Interviewer: The target, a DUF1876 domain-containing protein from Actinomycetes, has a lone tyrosine, on a strand facing our helical minibinder.

The target sequence is MTHTTEWKTRVVVFEEGDITKAQASVDTTTATFTGYGMARRNPRDPQVHEIGDELAAGRALADLSRKLINEAAQEVDENEERDPRDSEPSRLWL

The starting binder is SREQFEEMFRFYFGPYEDSPEGKGDPDFAELRRRMERLYEEFEERALREAGGDEREARRLMVDNVGELLRQMFRMFREFLRRKAQ

Predicted structure:
Amino acid sequence: MTHTTEWKTRVVVFEEGDITKAQASVDTTTATFTGYGMARRNPRDPQVHEIGDELAAGRALADLSRKLINEAAQEVDENEERDPRDSEPSRLWL
Amino acid sequence: SREQFEEMFRFYFGPYEDSPEGKGDPDFAELRRRMERLYEEFEERALREAGGDEREARRLMVDNVGELLRQMFRMFREFLRRKAQ
């Protein structure tokens, strides 16, 4: 049997002048995580809003990804500290 | 949560807060408090609409973040307009 869990995510992009800012949020079972990113238009480029949006959004998603991975690593460390002998050896952090 | 608000606020408004115009300005400090109140109102609404279900309330906050940001930026633009007068 396959078990699935769906997480809601939302990316919001805000443009002002030559700067684009973005945030990417995810709701997991226990918490909300938010990543942030920004991009500044290169003076040599024409005004192409989609490039700034994509860069800022991508950076926000990368930051979110890093936060999720860091949280998982923290939880593994805490679980091993509490009960290192009772950790499931066959359950890999695979 | 307050930590989540603070992170969001620093990201969007930290540059102004650290600028000569914003540093130590009591009117900007009041704007920060009003924005935090708005954030709390969004959390309260989400929890109420979720019938007290904290996980669903978090999902609603994610759904509502665009509206929240639009309102925060409206408040900030109005603040800047008044300071320029």
């Amino acid at each position: 049997m396959t078990h699935t869990t769906e997480w809601k995510t939302r990316v919001v992009v805000f443009e002002e002048g030559d700067i684009t800012k973005a945030q990417a949020s995810v709701d997991t079972t226990t918490a909300t995580f938010t990543g942030y990113g920004m991009a500044r238009r290169n003076p040599r480029d024409p005004q192409v809003h989609e490039i700034g949006d994509e860069l800022a959004a991508g950076r926000a998603l990368a930051d979110l990804s890093r936060k999720l991975i860091n949280e998982a690593a923290q939880e593994v460390d805490e679980n091993e500290e509490r009960d290192p002998r009772d950790s499931e050896p066959s359950r890999l952090w695979l | 949560s307050r930590e989540q608000f603070e992170e969001m606020f620093r990201f969007y408004f930290g540059p102004y807060e650290d600028s000569p115009e914003g540093k130590g300005d009591p009117d900007f400090a009041e704007l920060r408090r009003r924005m935090e109140r708005l954030y709390e109102e969004f959390e309260e609404r989400a929890l109420r609409e979720a019938g007290g279900d904290e996980r669903e309330a978090r999902r609603l906050m994610v759904d509502n973040v665009g509206e929240l940001l639009r309102q925060m930026f409206r408040m900030f633009r109005e603040f800047l307009r008044r300071k320029a007068q």

How do they meet?

Designer: All structures and binding effects here are predicted by computation, not measured. Binder helix 1 lies against that tyrosine, Tyr36, and the target's Lys21 and Gln23. Helix 3 reaches the target's Arg10, Phe14 and Asp27.

Interviewer: What happens with binder Glu7 to Tyr, in helix 1, plus Val65 to Tyr, in helix 3?

Designer: The mutant scores far below the start, our baseline. Originally, Glu7 rests on target Tyr36 and forms a salt bridge with target Lys67, while Val65 grazes target Arg10, Val12 and Gln23. The mutant cannot be placed reliably, so its contacts offer no explanation.

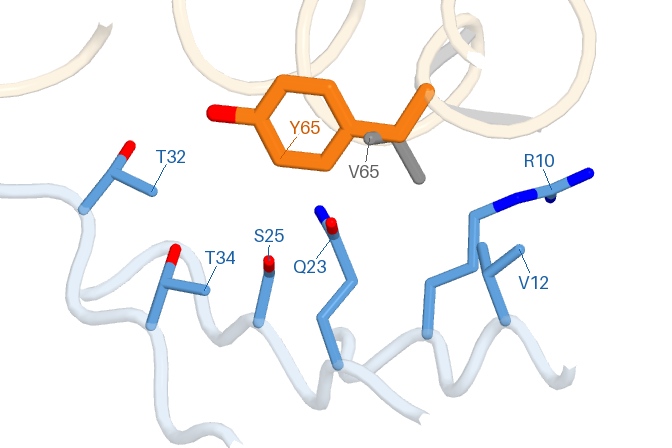
Val65 to Tyr near target Arg10, Val12 and Gln23, with the old side chain gray, the new orange and target residues blue. Each close-up shows one of several predicted models, with close polar atoms joined by dashes; some don't hold up in repeat predictions, and the text doesn't count them.

Interviewer: And Glu7 to Phe alone?

Designer: It is a poorer predicted binder. The ring still meets target Tyr36 but cannot pair with target Lys67, suggesting that the negative charge matters.

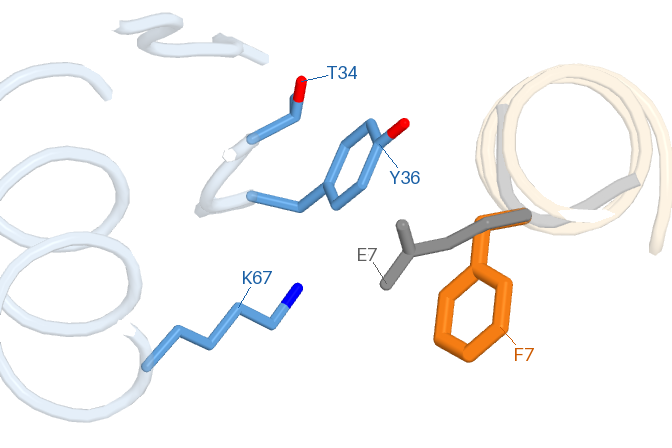
Glu7 to Phe beside target Tyr36 and Lys67.

Interviewer: What about Glu7 to Phe with Asp63 to Trp, in helix 3?

Designer: That is computed to be unfavorable. Phe7 only brushes target Tyr36. Trp63 lies against target Lys8 and Arg10, keeping a backbone hydrogen bond to the latter, but both replacements remove salt bridges.

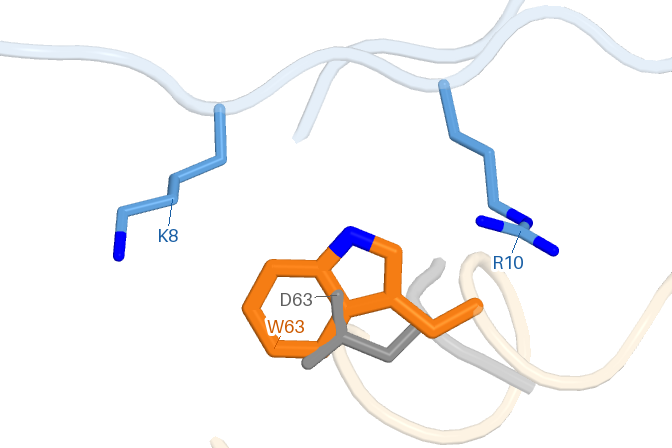
Asp63 to Trp beside target Lys8 and Arg10.

Interviewer: How does Met8 to Gln, in helix 1, fare?

Designer: It scores about level with the baseline and is not kept. Methionine skims target Gln23 and Tyr36; glutamine's amide hydrogen-bonds to Gln23, without evident benefit.

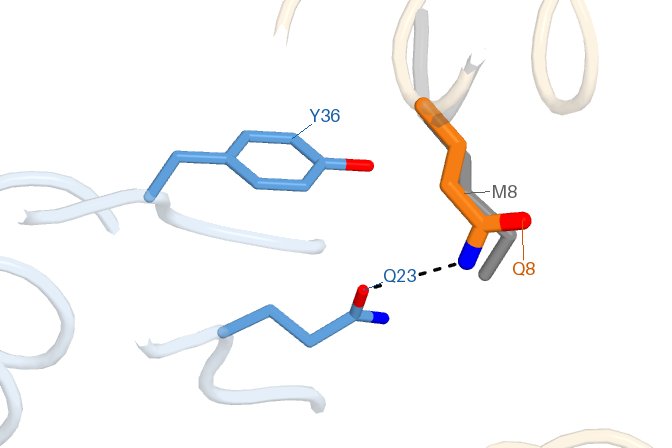
Met8 to Gln near target Gln23 and Tyr36.

Interviewer: And Arg59 to Gly with Asp63 to Glu, both in helix 3?

Designer: This mutant is predicted to bind more tightly and becomes the baseline. Position 59 trades its salt bridge with target Asp27 for a backbone hydrogen bond. The longer acid at 63 pairs with target Lys8 instead of Arg10, retaining its backbone bond to Arg10, and binder Val62 gains contact with target Thr9. Either replacement could contribute.

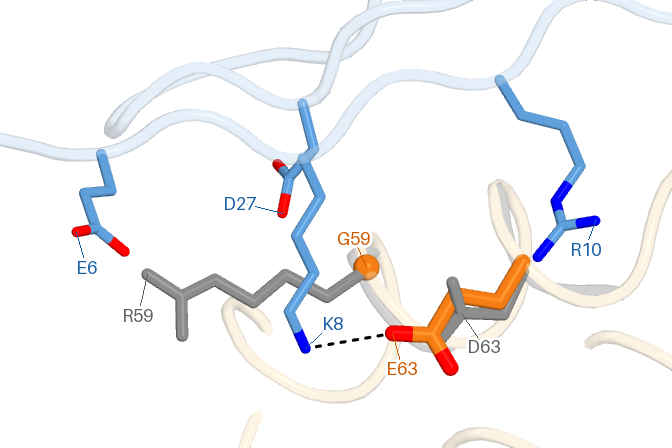
Arg59 to Gly and Asp63 to Glu near target Lys8, Arg10 and Asp27.

Interviewer: What about Gly59 to Tyr with Val65 to Phe?

Designer: It is a much poorer predicted binder. In the baseline, Gly59 bonds to target Asp27 and Val65 sits against target Arg10. The rings may crowd these spots, but the mutant's placement is too uncertain to tell.

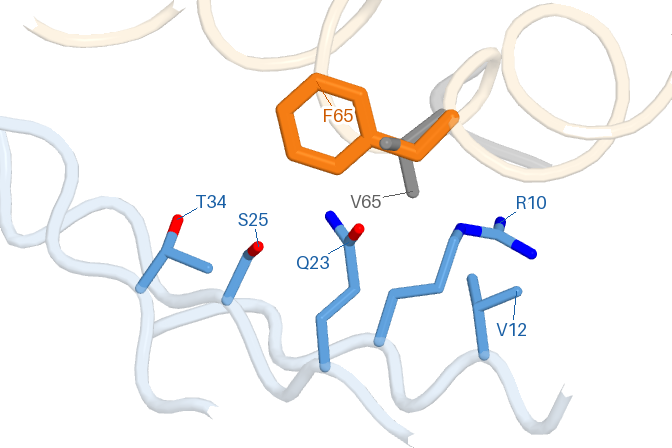
Val65 to Phe near target Arg10, Val12 and Gln23.

Interviewer: And Tyr12 to Trp, in helix 1?

Designer: That scores above the baseline and is carried forward. Tryptophan preserves tyrosine's contacts with target Lys21 and Gln23, including a hydrogen bond to Gln23, and also reaches target Phe14 and Ala22. Its broader ring probably covers these strands better. Elsewhere, binder Met8 gains contacts with target Gln23 and Tyr36, while losses include binder Arg55's salt bridge with target Asp27.

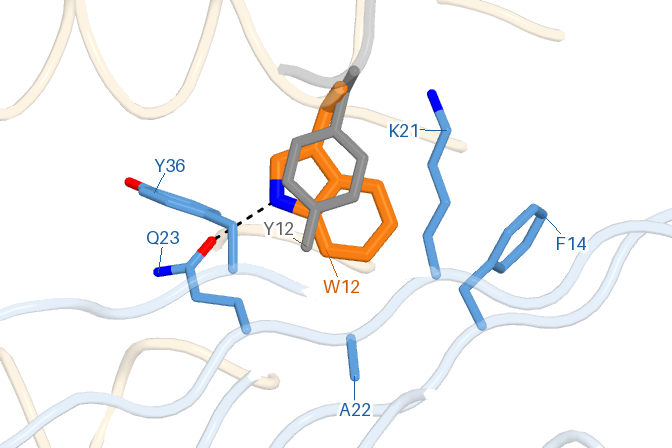
Tyr12 to Trp among target Phe14, Lys21, Ala22 and Gln23.

Interviewer: What comes of Glu7 to Gln with Val62 to Arg, in helix 3?

Designer: The pair is computed to be strongly unfavorable. Val62 nestles among target Thr9, Arg10, Ser25 and Asp27. Arginine adds hydrogen bonds and a salt bridge to Asp27, but binder Arg58 loses its own bridge there, and neutral Gln7 loses the one to target Lys67. The new contacts apparently cannot compensate.

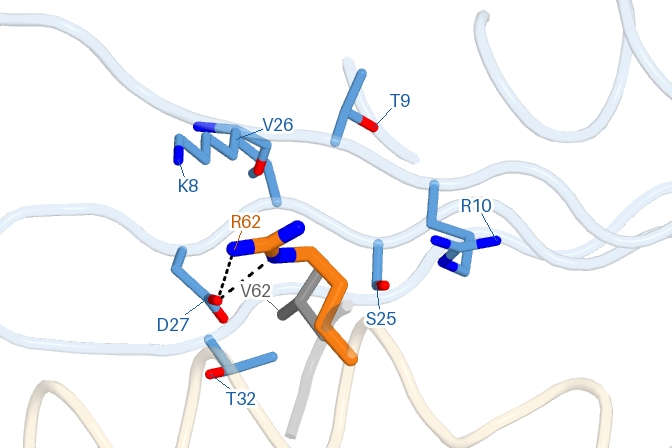
Val62 to Arg near target Lys8, Thr9, Arg10 and Asp27.

Interviewer: And Met8 to Phe with Glu63 to Asp?

Designer: This is predicted to bind far more weakly. Phe8 still touches target Gln23 but loses the backbone bond to target Tyr36. Asp63 pairs with target Arg10 as well as Lys8, so the contacts hardly explain so large a drop.

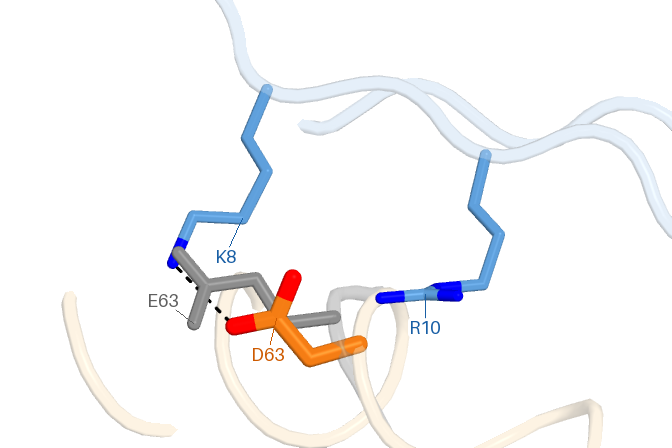
Glu63 to Asp beside target Lys8 and Arg10.

Interviewer: What does Gly59 to Arg do alone?

Designer: It scores below the baseline. The backbone bond to target Asp27 gives way to a glancing contact, and binder Glu63 no longer rests against target Lys8. Glycine's small size may let the helix approach more closely.

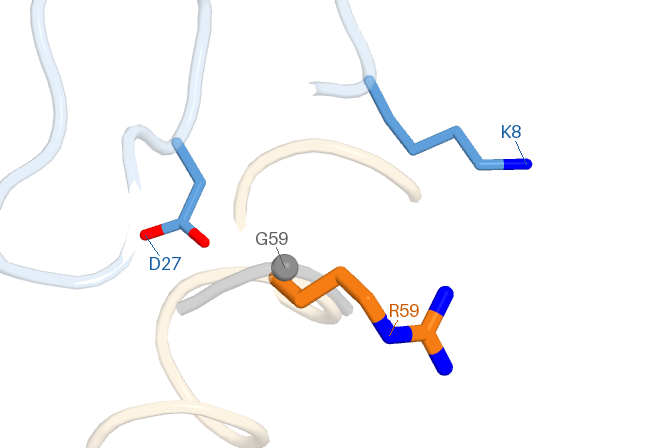
Gly59 to Arg near target Lys8 and Asp27.

Interviewer: And Trp12 to Phe with Glu63 to Asp?

Designer: That mutant is a poorer predicted binder. Phe12 touches target Phe14, Lys21 and Tyr36 but loses Ala22 and Gln23, and its ring has no hydrogen-bond donor. Asp63 keeps glutamate's contacts, which points toward position 12 without isolating it.

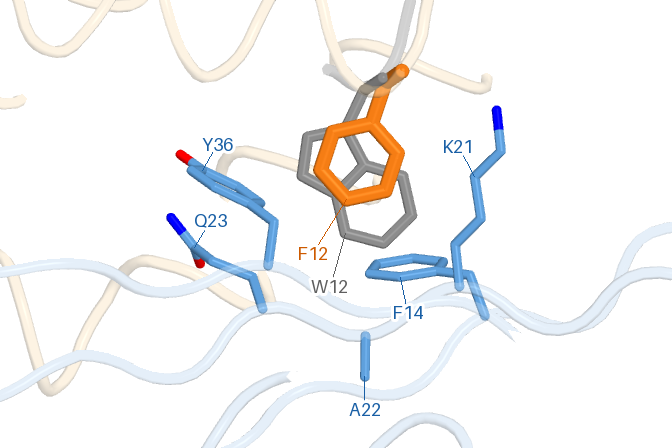
Trp12 to Phe among target Phe14, Lys21, Gln23 and Tyr36.

Interviewer: How about Glu7 to Trp with Glu63 to Met?

Designer: Together they are computed to be unfavorable. Trp7 merely grazes target Tyr36, while Met63 stays against target Lys8. The salt bridges to target Lys67 and Lys8 both disappear, which may contribute.

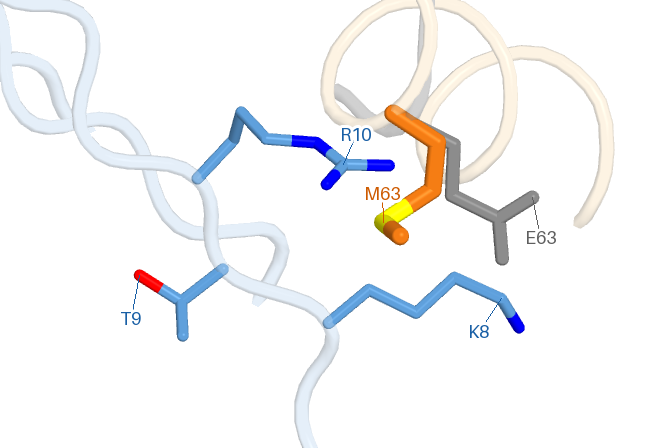
Glu63 to Met near target Lys8, Thr9 and Arg10.

Interviewer: And Glu63 to Tyr alone?

Designer: The prediction is weaker binding. Tyrosine keeps the backbone bond to target Arg10 and leans on that residue, but abandons target Lys8. Binder Arg58 also loses contact with target Ala31.

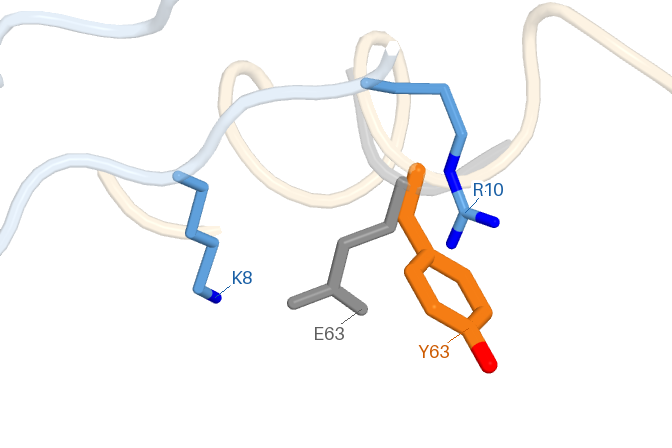
Glu63 to Tyr beside target Lys8 and Arg10.

Interviewer: What about Glu63 to Phe?

Designer: It also scores below the baseline, likewise leaving target Lys8 for Arg10. An aromatic ring seems less suitable than glutamate beside these positive residues, with or without a hydroxyl.

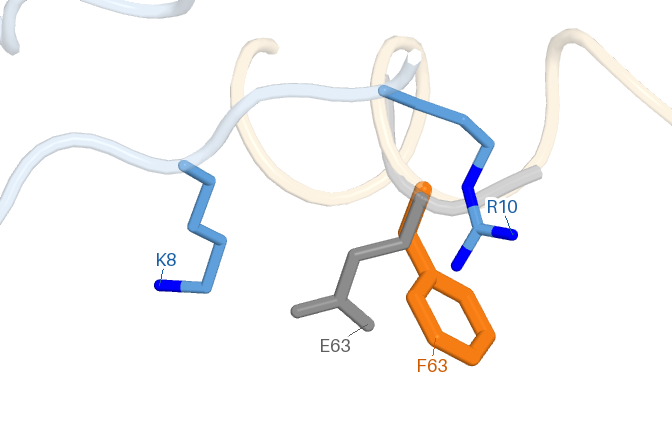
Glu63 to Phe beside target Lys8 and Arg10.

Interviewer: And Met8 to Gln with Phe73 to His, in helix 3?

Designer: This is a better predicted binder and becomes the baseline. Gln8 lies against target Gln23 and Tyr36, exchanging a backbone bond to Tyr36 for a hydrogen bond to Gln23. His73 contacts target Phe14, as phenylalanine does. Gln8 alone makes little difference in the starting design, but its surroundings now differ, so the credit cannot be assigned.

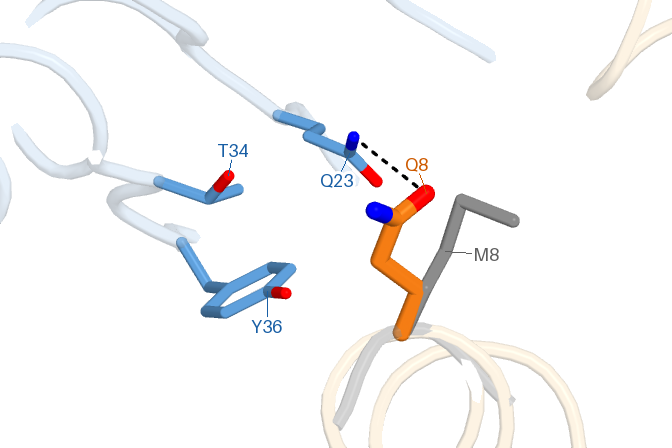
Met8 to Gln near target Gln23, Thr34 and Tyr36.

Interviewer: What happens with Gly59 to Glu and His73 to Phe?

Designer: The mutant is predicted to bind more weakly. Glu59 loses the backbone bond to target Asp27 and brings a negative charge close to it, probably causing repulsion. Either ring at 73 touches target Phe14, though that replacement may matter too.

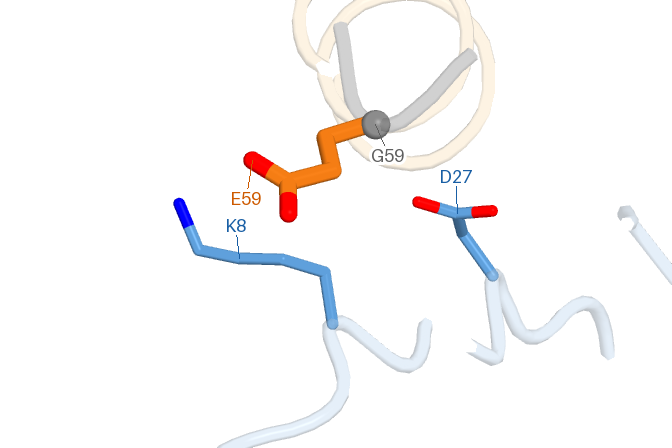
Gly59 to Glu near target Lys8 and Asp27.

Interviewer: And Arg55 to Thr, in helix 3, with Glu63 to Asn?

Designer: Predicted binding is essentially unchanged, so the baseline stays. Thr55 still touches target Thr29, in a loop, but loses the hydrogen bond to its backbone. Asn63 only skims target Lys8 and Arg10. The contacts don't explain this tolerance, which suggests Glu63's salt bridge is not essential.

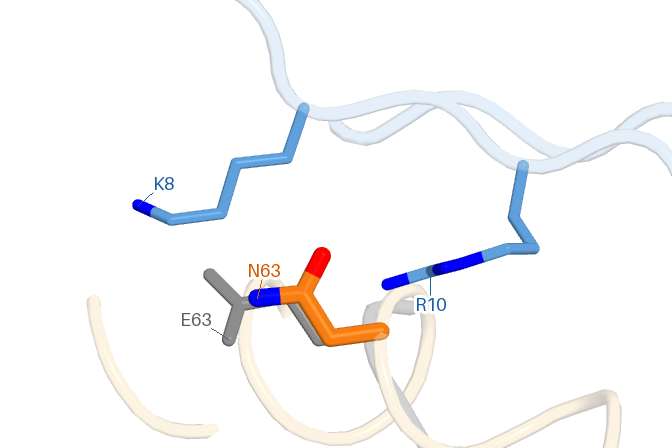
Glu63 to Asn beside target Lys8 and Arg10.

Interviewer: Which design is best overall?

Designer: The one carrying Met8 to Gln, Tyr12 to Trp, Arg59 to Gly, Asp63 to Glu and Phe73 to His. It scores far above the start, with a confidently predicted interface.

Its sequence is SREQFEEQFRFWFGPYEDSPEGKGDPDFAELRRRMERLYEEFEERALREAGGDEREARGLMVENVGELLRQMHRMFREFLRRKAQ

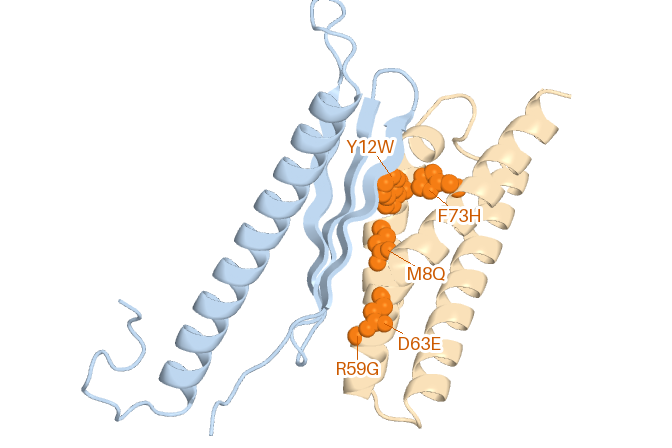
The final complex, with the target pale blue, the binder pale orange and side chains that differ from the start as orange spheres.

Interviewer: What does this target want from a binder?

Designer: On helix 1, the predictions favor an acid at 7 for target Lys67, and tryptophan at 12, spanning target Phe14, Lys21 and Ala22 while hydrogen-bonding to Gln23. Binder Phe11, never varied, rests on target Lys21 and Tyr36. Glutamine at 8 is favored together with histidine at 73.

On helix 3, they favor glycine at 59 beside target Asp27, and glutamate at 63 near target Lys8, although asparagine is tolerated alongside Thr55. Compact valines at 62 and 65 seem prudent, though larger residues there appear only in paired replacements. The predictions argue against removing the charge at 7, putting large or charged side chains at 59, and placing aromatic rings at 63.